Scientist: The target is a DNA-binding helix-turn-helix protein from Bacillota, with this sequence: MYFYQRIRDLREDNDLSQQKVADYPEVTRQQYQLYECGKREMPMHLFIKLADFYKVSLDYLAGRRLHRKDSHS

The starting antibody Fv, numbered sequentially along its heavy chain (HC) and light chain (LC), is: VH: QVQLVESGAEVKKPGSSVKVSCKASGGNFSRSRFSWVRQAPGRGLEWMGRFSVRIGTANYAQNFPGRVTITADKSTSTVYMELRSLTSDDTAVYYCARLDDGDYIDVWGQGTMVTVSS VL: AIRMTQSPSTLSASVGDRVTITCRASQTIKNSLAWYQQKPGKAPKLLIYDASTLQSGVPSRFSGSGSGTEFTLTISSLQPDDFATYYCQQVDDGTPSTFGQGTRLEIK

Structure prediction before any mutation:
């Protein structure tokens, strides 16, 4: 799945631990790991929080767009 | 199964440099992250730094200012640690280590003894 | 850097004993803590990560607990194979990671 790899790439590109990213939507590192590796389907509100955190569009985060910026930034 | 095999023991003089190699087999080397950890004889573990093969950059412990360089060669699946300006305090076993996604060490090399003596 | 302090430095025990080793962090690390076992002349081995999760292949007599700044490793019934040195490590919030000083578990 493209978007799970894209989410992992964004975290690594920003030199962040899974724990640091998990803190923003207030989930455990273990829960975050399951979302990031694709073993658990990410709920939409979490997906939106991650897009806000990285300041990228939902289309980019979902793998439907090549550029990180959203349409209103 | 991932395995890490380090280069052989080395004897070095003070002021010189050492470069230890760590060949990884198994797993996806290009997306792997590694750490180097050392252990002086009879002493505890000391974290030296980590390296991301995908990003191509490292983060180093503060107690090695400017003395450590970690690199990798994707074509040989090998990670390197170079320690410069050696002193007798650098005598230790040097471990390479593979990191999981949580930054925990899930695979260790066998260790490389580096002895620094005049 | 976050200081990790282990206690005791050395622990003597007999086969069958319940053994507890502690690790204290100088600031909160939430649950970003690992426990490693090291036998003489060997590389360390991961036992527990995320403070309480057993690594695959580690016997269930090992358990970890704690969060924030205080953590424990417990061996519920000590076996001959468990005589080793144990290290905690914090891994949260990037560089630098740090290890505790170690606890040597000796046969009585």
């Amino acid at each position: 799945m493209y978007f799970y790899q894209r989410i992992r790439d964004l975290r690594e590109d920003n030199d962040l631990s899974q724990q640091k990213v998990a803190d923003y939507p207030e989930v455990t590192r273990q829960q975050y790991q399951l979302y990031e590796c694709g073993k658990r389907e990410m709920p939409m509100h979490l997906f939106i929080k991650l897009a806000d955190f990285y300041k990228v569009s939902l289309d980019y985060l979902a793998g439907r767009r090549l550029h990180r910026k959203d349409s209103h930034s | 199964q991932v395995q890490l095999v380090e280069s052989g023991a080395e004897v070095k003089k003070p002021g010189s440099s050492v470069k230890v190699s760590c060949k990884a087999s198994g797993g996806n080397f290009s997306r792997s992250r590694f750490s180097w950890v050392r252990q002086a004889p009879g002493r505890g573990l000391e974290w030296m730094g980590r390296f991301s093969v995908r990003i191509g950059t490292a983060n180093y412990a503060q107690n090695f200012p400017g003395r450590v360089t970690i690199t990798a060669d994707k074509s040989t699946s090998t990670v390197y640690m170079e320690l410069r300006s050696l002193t007798s305090d650098d005598t230790a076993v040097y471990y390479c280590a593979r990191l999981d996604d949580g930054d925990y060490i899930d695979v260790w090399g066998q260790g490389t003894m580096v002895t620094v003596s005049s | 850097a976050i200081r990790m302090t282990q206690s005791p430095s050395t622990l003597s025990a007999s086969v069958g004993d319940r053994v507890t080793i502690t690790c204290r962090a100088s600031q909160t690390i939430k649950n970003s803590l690992a426990w490693y076992q090291q036998k003489p002349g060997k590389a360390p081995k991961l036992l527990i990560y995320d403070a309480s999760t057993l690594q695959s292949g580690v016997p269930s007599r090992f358990s970890g607990s704690g969060s924030g700044t205080e953590f424990t490793l417990t061996i519920s019934s000590l076996q001959p194979d468990d005589f080793a040195t144990y290290y905690c490590q914090q891994v949260d919030d990037g560089t630098p990671s740090t290890f505790g000083q170690g606890t040597r578990l000796e046969i009585k």

Colleague: All structures and binding changes here are computational predictions, not observations.

Scientist: What happens when LC tyrosine 49 goes to threonine?

Colleague: The variant is expected to be a stronger binder and becomes the parent. The starting design has no reliable docked position, whereas now this small framework residue grazes the target's Arg29. Removing the ring may make room, but so faint a contact explains little.

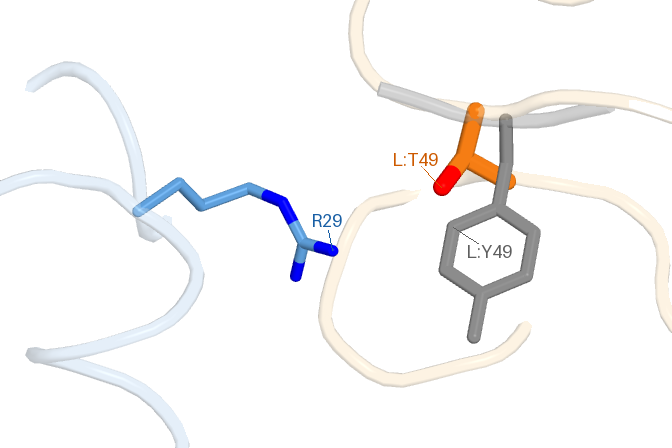
LC tyrosine 49 to threonine near target Arg29, with the old side chain gray, the new one orange and target residues blue. Throughout, dashed lines are the polar contacts of just the one model drawn; a bond that most other predictions lack is treated as absent in the text.

Scientist: And HC glycine 102 to methionine?

Colleague: It scores below the parent. Gly102, in CDR-H3, lightly touches target Gln18 and Arg29, and with methionine the model cannot settle on a binding position. The loop may need glycine's small size or backbone freedom.

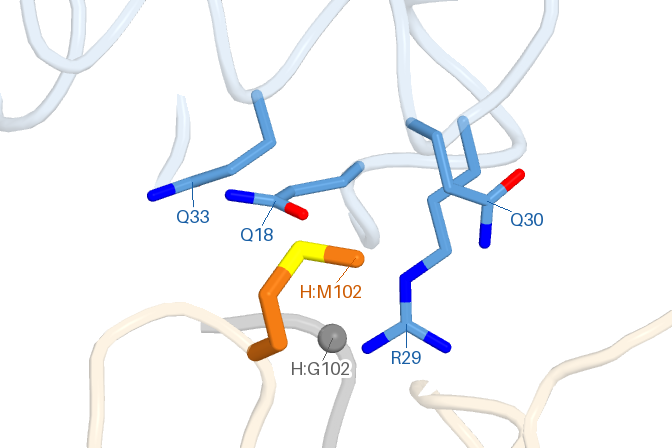
HC glycine 102 to methionine, with target Gln18, Arg29, Gln30 and Gln33.

Scientist: How does HC arginine 31 to leucine fare?

Colleague: That is expected to be a much weaker binder. Arg31, in CDR-H1, rests against target Gln5, makes a backbone hydrogen bond with Arg8 and forms a salt bridge with Asp9. With leucine, the docking becomes uncertain. Pairing with the acid probably outweighs any repulsion from nearby Arg8.

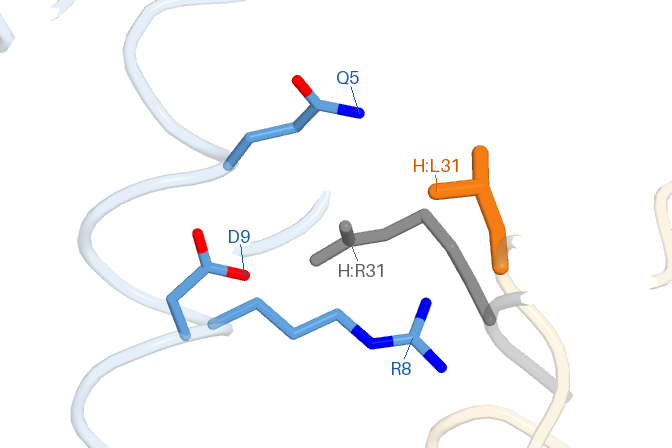
HC arginine 31 to leucine, with target Gln5, Arg8 and Asp9.

Scientist: What about HC aspartate 101 to lysine?

Colleague: It scores far below the parent. Asp101, in CDR-H3, lies against target Arg8 in a salt bridge, though the acidic Glu12 and Glu36 are also close. Lysine yields no dependable arrangement, perhaps because it turns that attraction to arginine into repulsion.

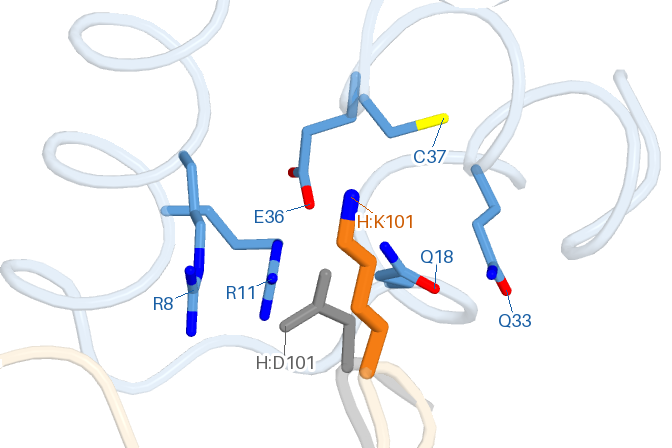
HC aspartate 101 to lysine, overlaid on the parent's pose, with target Arg8, Arg11, Gln18, Gln33, Glu36 and Cys37.

Scientist: Next is HC isoleucine 55 to leucine.

Colleague: The two score about level, so the parent stays. Ile55, in CDR-H2, leans on target Asp13, while leucine only skims Glu12 and Asp13. HC Arg31 meanwhile trades its Gln5 contact and backbone bond with Arg8 for a salt bridge to Glu12. Either branched hydrophobic shape seems acceptable.

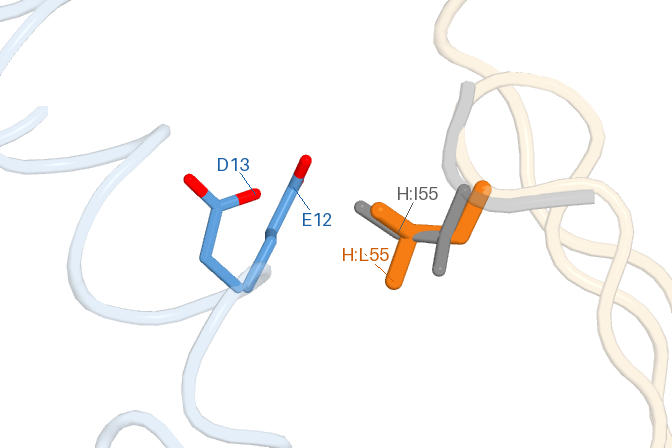
HC isoleucine 55 to leucine, with target Glu12 and Asp13.

Scientist: And if HC aspartate 101 goes to asparagine?

Colleague: A weaker binder is expected. Asparagine hydrogen-bonds to target Arg11, nestles against it and Gln18, and pairs backbones with Gln18. HC Arg31 and Arg54 also gain contacts with Glu12, but the salt bridge to Arg8 is gone. Together with the lysine result, this suggests that the negative charge matters at 101.

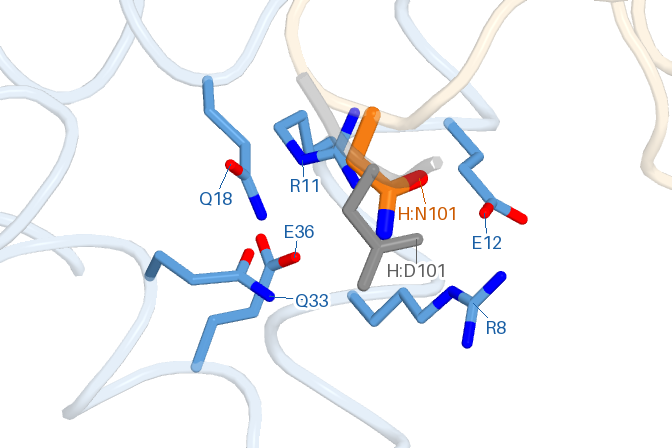
HC aspartate 101 to asparagine, with target Arg8, Arg11, Glu12, Gln18, Gln33 and Glu36.

Scientist: What does HC aspartate 103 to tyrosine do?

Colleague: It scores above the parent and is carried forward. The CDR-H3 aspartate only brushes target Ser17. Tyrosine lies against Leu16 and Ser17 and hydrogen-bonds to Asp15 and to the backbone of Asp15 and Leu16. A broad ring with a polar tip plausibly suits this target loop. HC Arg31 and Arg33 also gain salt bridges to Glu12, although HC Asp101 loses its bridge to Arg8.

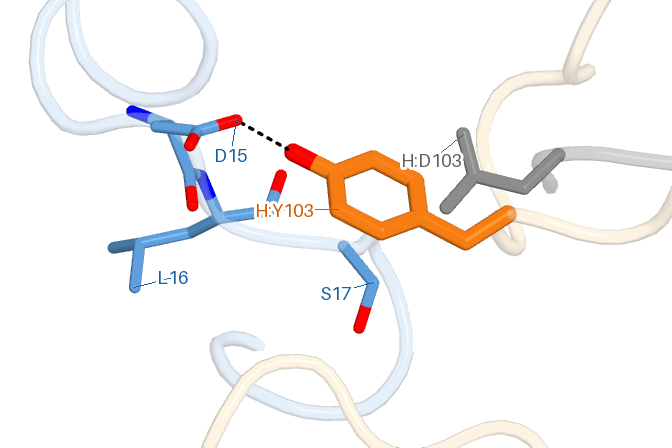
HC aspartate 103 to tyrosine, with target Asp15, Leu16 and Ser17.

Scientist: How about HC arginine 54 to asparagine?

Colleague: This one is expected to be a weaker binder. From CDR-H2, Arg54 forms salt bridges with target Asp9 and Asp13 and presses against Asp9 and Glu12. Asparagine offers only hydrogen bonds, to Asp13 and the Glu12 backbone. Other salt bridges rearrange, but a short neutral side chain seems a poorer match for this acidic helix face.

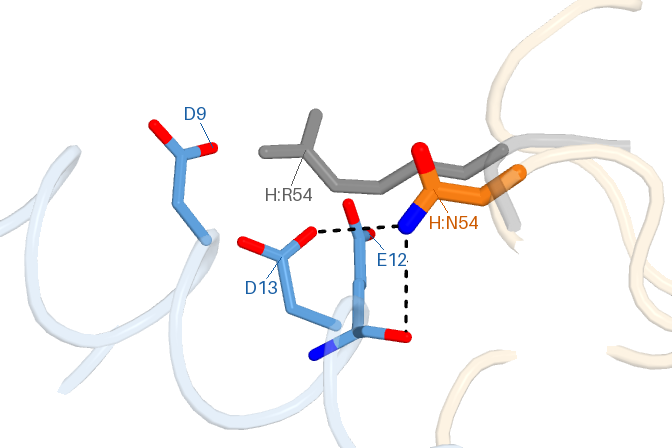
HC arginine 54 to asparagine, with target Asp9, Glu12 and Asp13.

Scientist: Suppose HC tyrosine 103 goes to isoleucine.

Colleague: The variant scores far below the parent and has no convincing placement on the target. Isoleucine has neither tyrosine's flat ring nor its hydroxyl, so hydrophobic bulk alone apparently cannot hold the loop from Asp15 to Ser17.

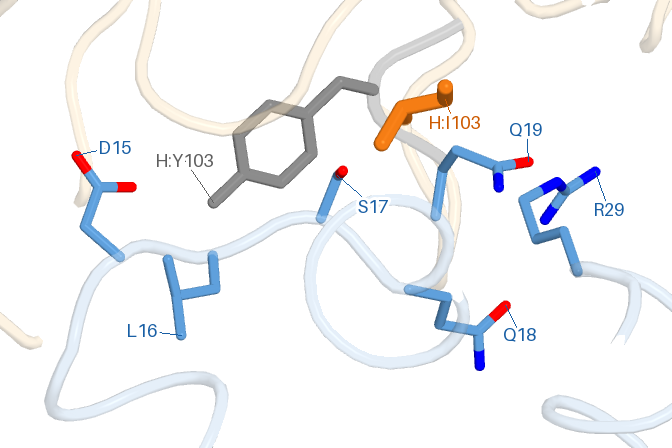
HC tyrosine 103 to isoleucine, overlaid on the parent's pose, with target Asp15, Leu16, Ser17, Gln18, Gln19 and Arg29.

Scientist: What comes of LC glycine 94 to aspartate?

Colleague: We get a new parent, expected to be a stronger binder. Gly94, in CDR-L3, has no lasting target contact, whereas aspartate forms a salt bridge with Lys20. HC Tyr103 adds a hydrogen bond to the Ser17 backbone. These gains seem to outweigh HC Arg33 losing its bridge to Glu12 and HC Arg54 its packing against Asp9.

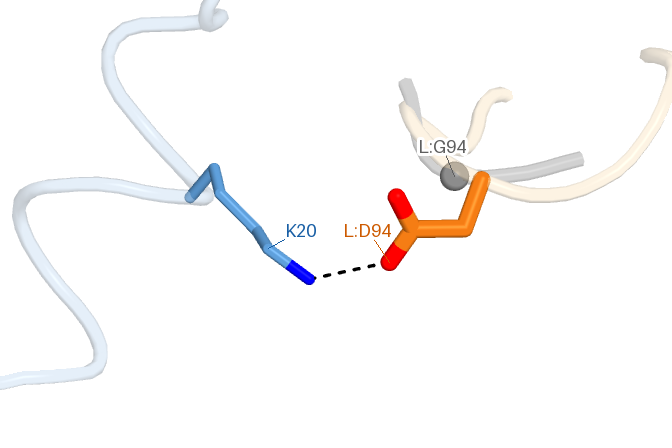
LC glycine 94 to aspartate, with target Lys20.

Scientist: And HC arginine 50 to valine?

Colleague: It scores far below the parent. Arg50, in CDR-H2, only just reaches target Asp15, and valine makes no consistent contact. HC Tyr103 also loses a hydrogen bond to Asp15. Arginine may therefore do more than its light touch suggests, offsetting that acid's charge and supporting the tyrosine.

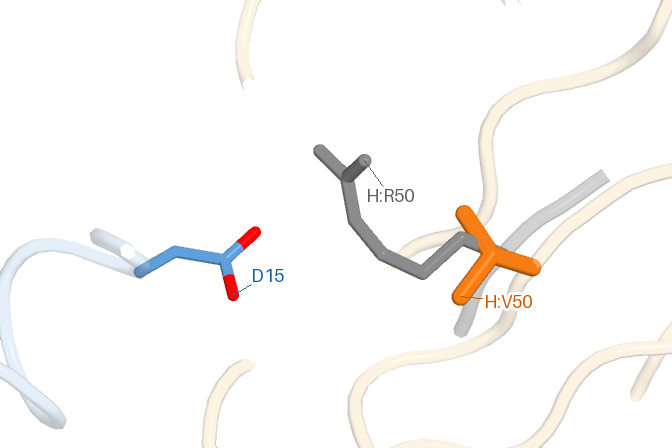
HC arginine 50 to valine, with target Asp15.

Scientist: Where does LC serine 52 to asparagine land?

Colleague: It scores about the same as the parent and is not kept. Neither residue at this CDR-L2 position stays in contact with the target, which fits an indifferent result.

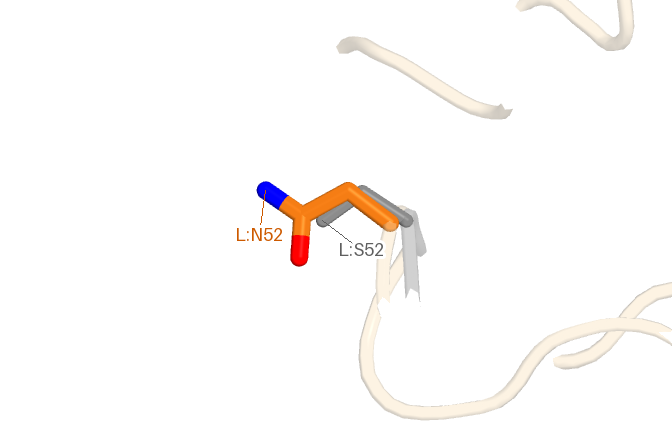
LC serine 52 to asparagine, with no target residue close enough to draw.

Scientist: Then LC proline 96 to glutamine?

Colleague: That swap scores above the parent and is kept. Neither residue holds a steady target contact, but the neighbors change. LC Asp92 gains a salt bridge and a backbone hydrogen bond with target Lys20, and LC Lys30 now sits near that same positive charge. LC Asp93 and HC Tyr103 give up hydrogen bonds to Ser17. Removing proline's backbone constraint may let CDR-L3 settle toward Lys20.

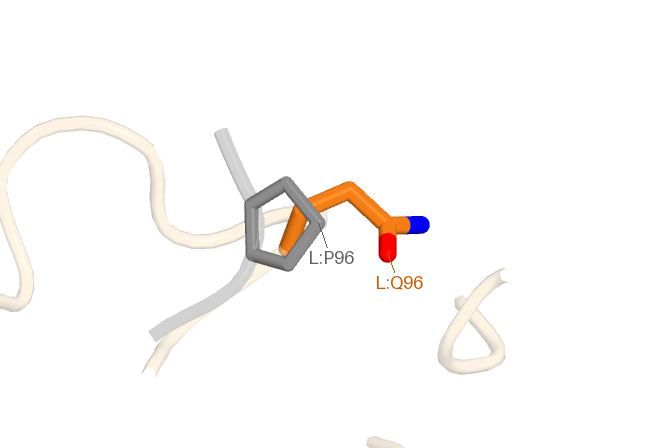
LC proline 96 to glutamine, with no target residue close enough to draw.

Scientist: What about HC glycine 102 to lysine?

Colleague: A much weaker binder is expected. Glycine now just skirts target Ser17 and Arg29, while lysine pushes against Arg29, positive beside positive. Since neutral methionine also scores below glycine, size or backbone shape probably matters, with repulsion a possible extra cost.

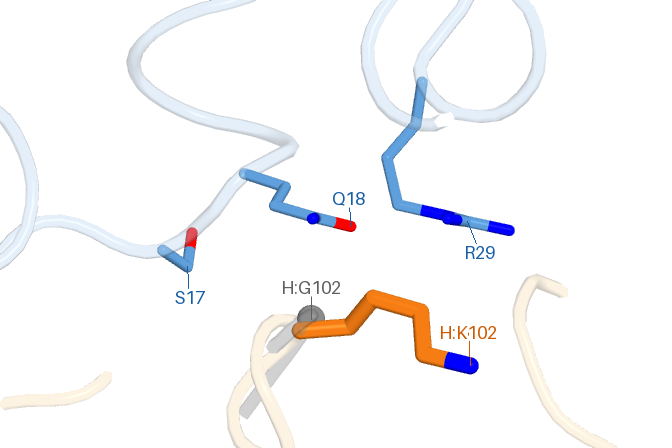
HC glycine 102 to lysine, with target Ser17, Gln18 and Arg29.

Scientist: How does this round go, with HC tyrosine 104 to tryptophan?

Colleague: It scores below the parent. Both rings at this CDR-H3 position make only glancing contact with target Arg29, so the contacts do not explain the drop.

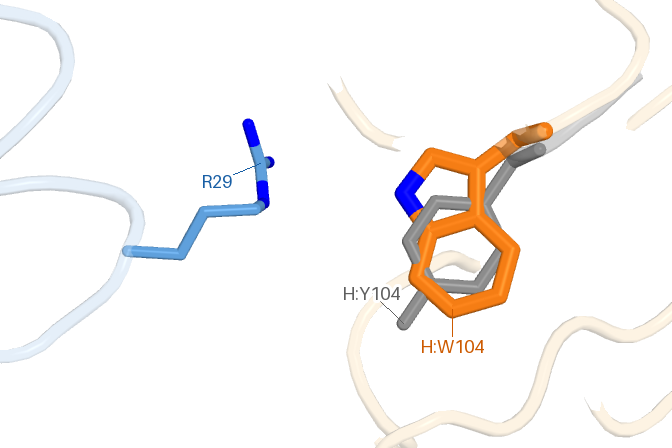
HC tyrosine 104 to tryptophan, with target Arg29.

Scientist: And HC arginine 54 to lysine?

Colleague: It scores roughly even with the parent, so arginine stays. Lysine keeps the salt bridges to target Asp9 and Asp13, still lies against Glu12, and adds a bridge to it. Given the asparagine result, a long, positive side chain appears to be what counts.

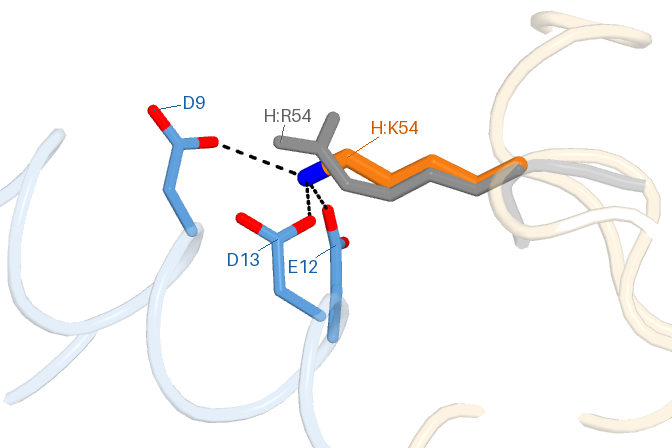
HC arginine 54 to lysine, with target Asp9, Glu12 and Asp13.

Scientist: Which design is best overall?

Colleague: The one combining LC tyrosine 49 to threonine, HC aspartate 103 to tyrosine, LC glycine 94 to aspartate and LC proline 96 to glutamine. It scores far above the start, with a confidently predicted interface. Its sequence is: VH: QVQLVESGAEVKKPGSSVKVSCKASGGNFSRSRFSWVRQAPGRGLEWMGRFSVRIGTANYAQNFPGRVTITADKSTSTVYMELRSLTSDDTAVYYCARLDDGYYIDVWGQGTMVTVSS VL: AIRMTQSPSTLSASVGDRVTITCRASQTIKNSLAWYQQKPGKAPKLLITDASTLQSGVPSRFSGSGSGTEFTLTISSLQPDDFATYYCQQVDDDTQSTFGQGTRLEIK

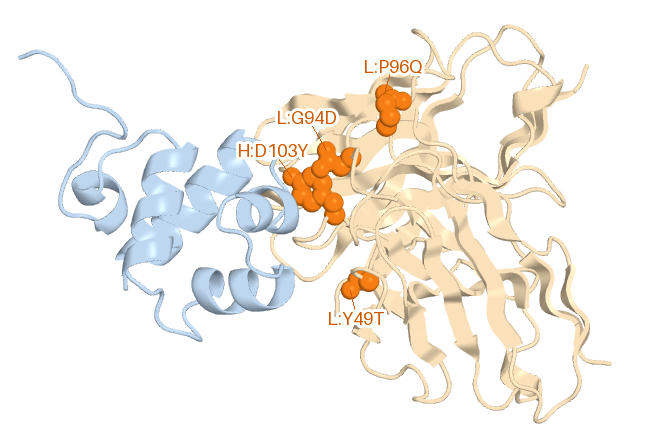
The final complex, with the target pale blue, the binder pale orange and side chains that differ from the start as orange spheres.

Scientist: So what does this target want from a binder?

Colleague: The predictions favor positive side chains facing its acids: HC Arg31 at Asp9 and Glu12, arginine or lysine at HC 54 for Asp9 and Asp13, and HC Arg50 at Asp15. They favor tyrosine at HC 103 along the Asp15 to Ser17 loop, and accept isoleucine or leucine at HC 55.

The target's basic residues are best met by acids. In the final model, HC Asp101 pairs with Arg11 and LC Asp92 with Lys20. LC Asp94 is favored too, though its own bridge to Lys20 is no longer evident. LC Asp50 pairs with Arg29 and joins LC Thr53 in bonding to Gln30, while LC Lys30 pairs with Asp23, though no swap tests these three.

Threonine at LC 49 and glutamine at LC 96 seem to help indirectly. The predictions argue against removing the charge at HC 31, 50, 54 or 101, placing long side chains at HC 102, putting isoleucine at HC 103, or enlarging the ring at HC 104.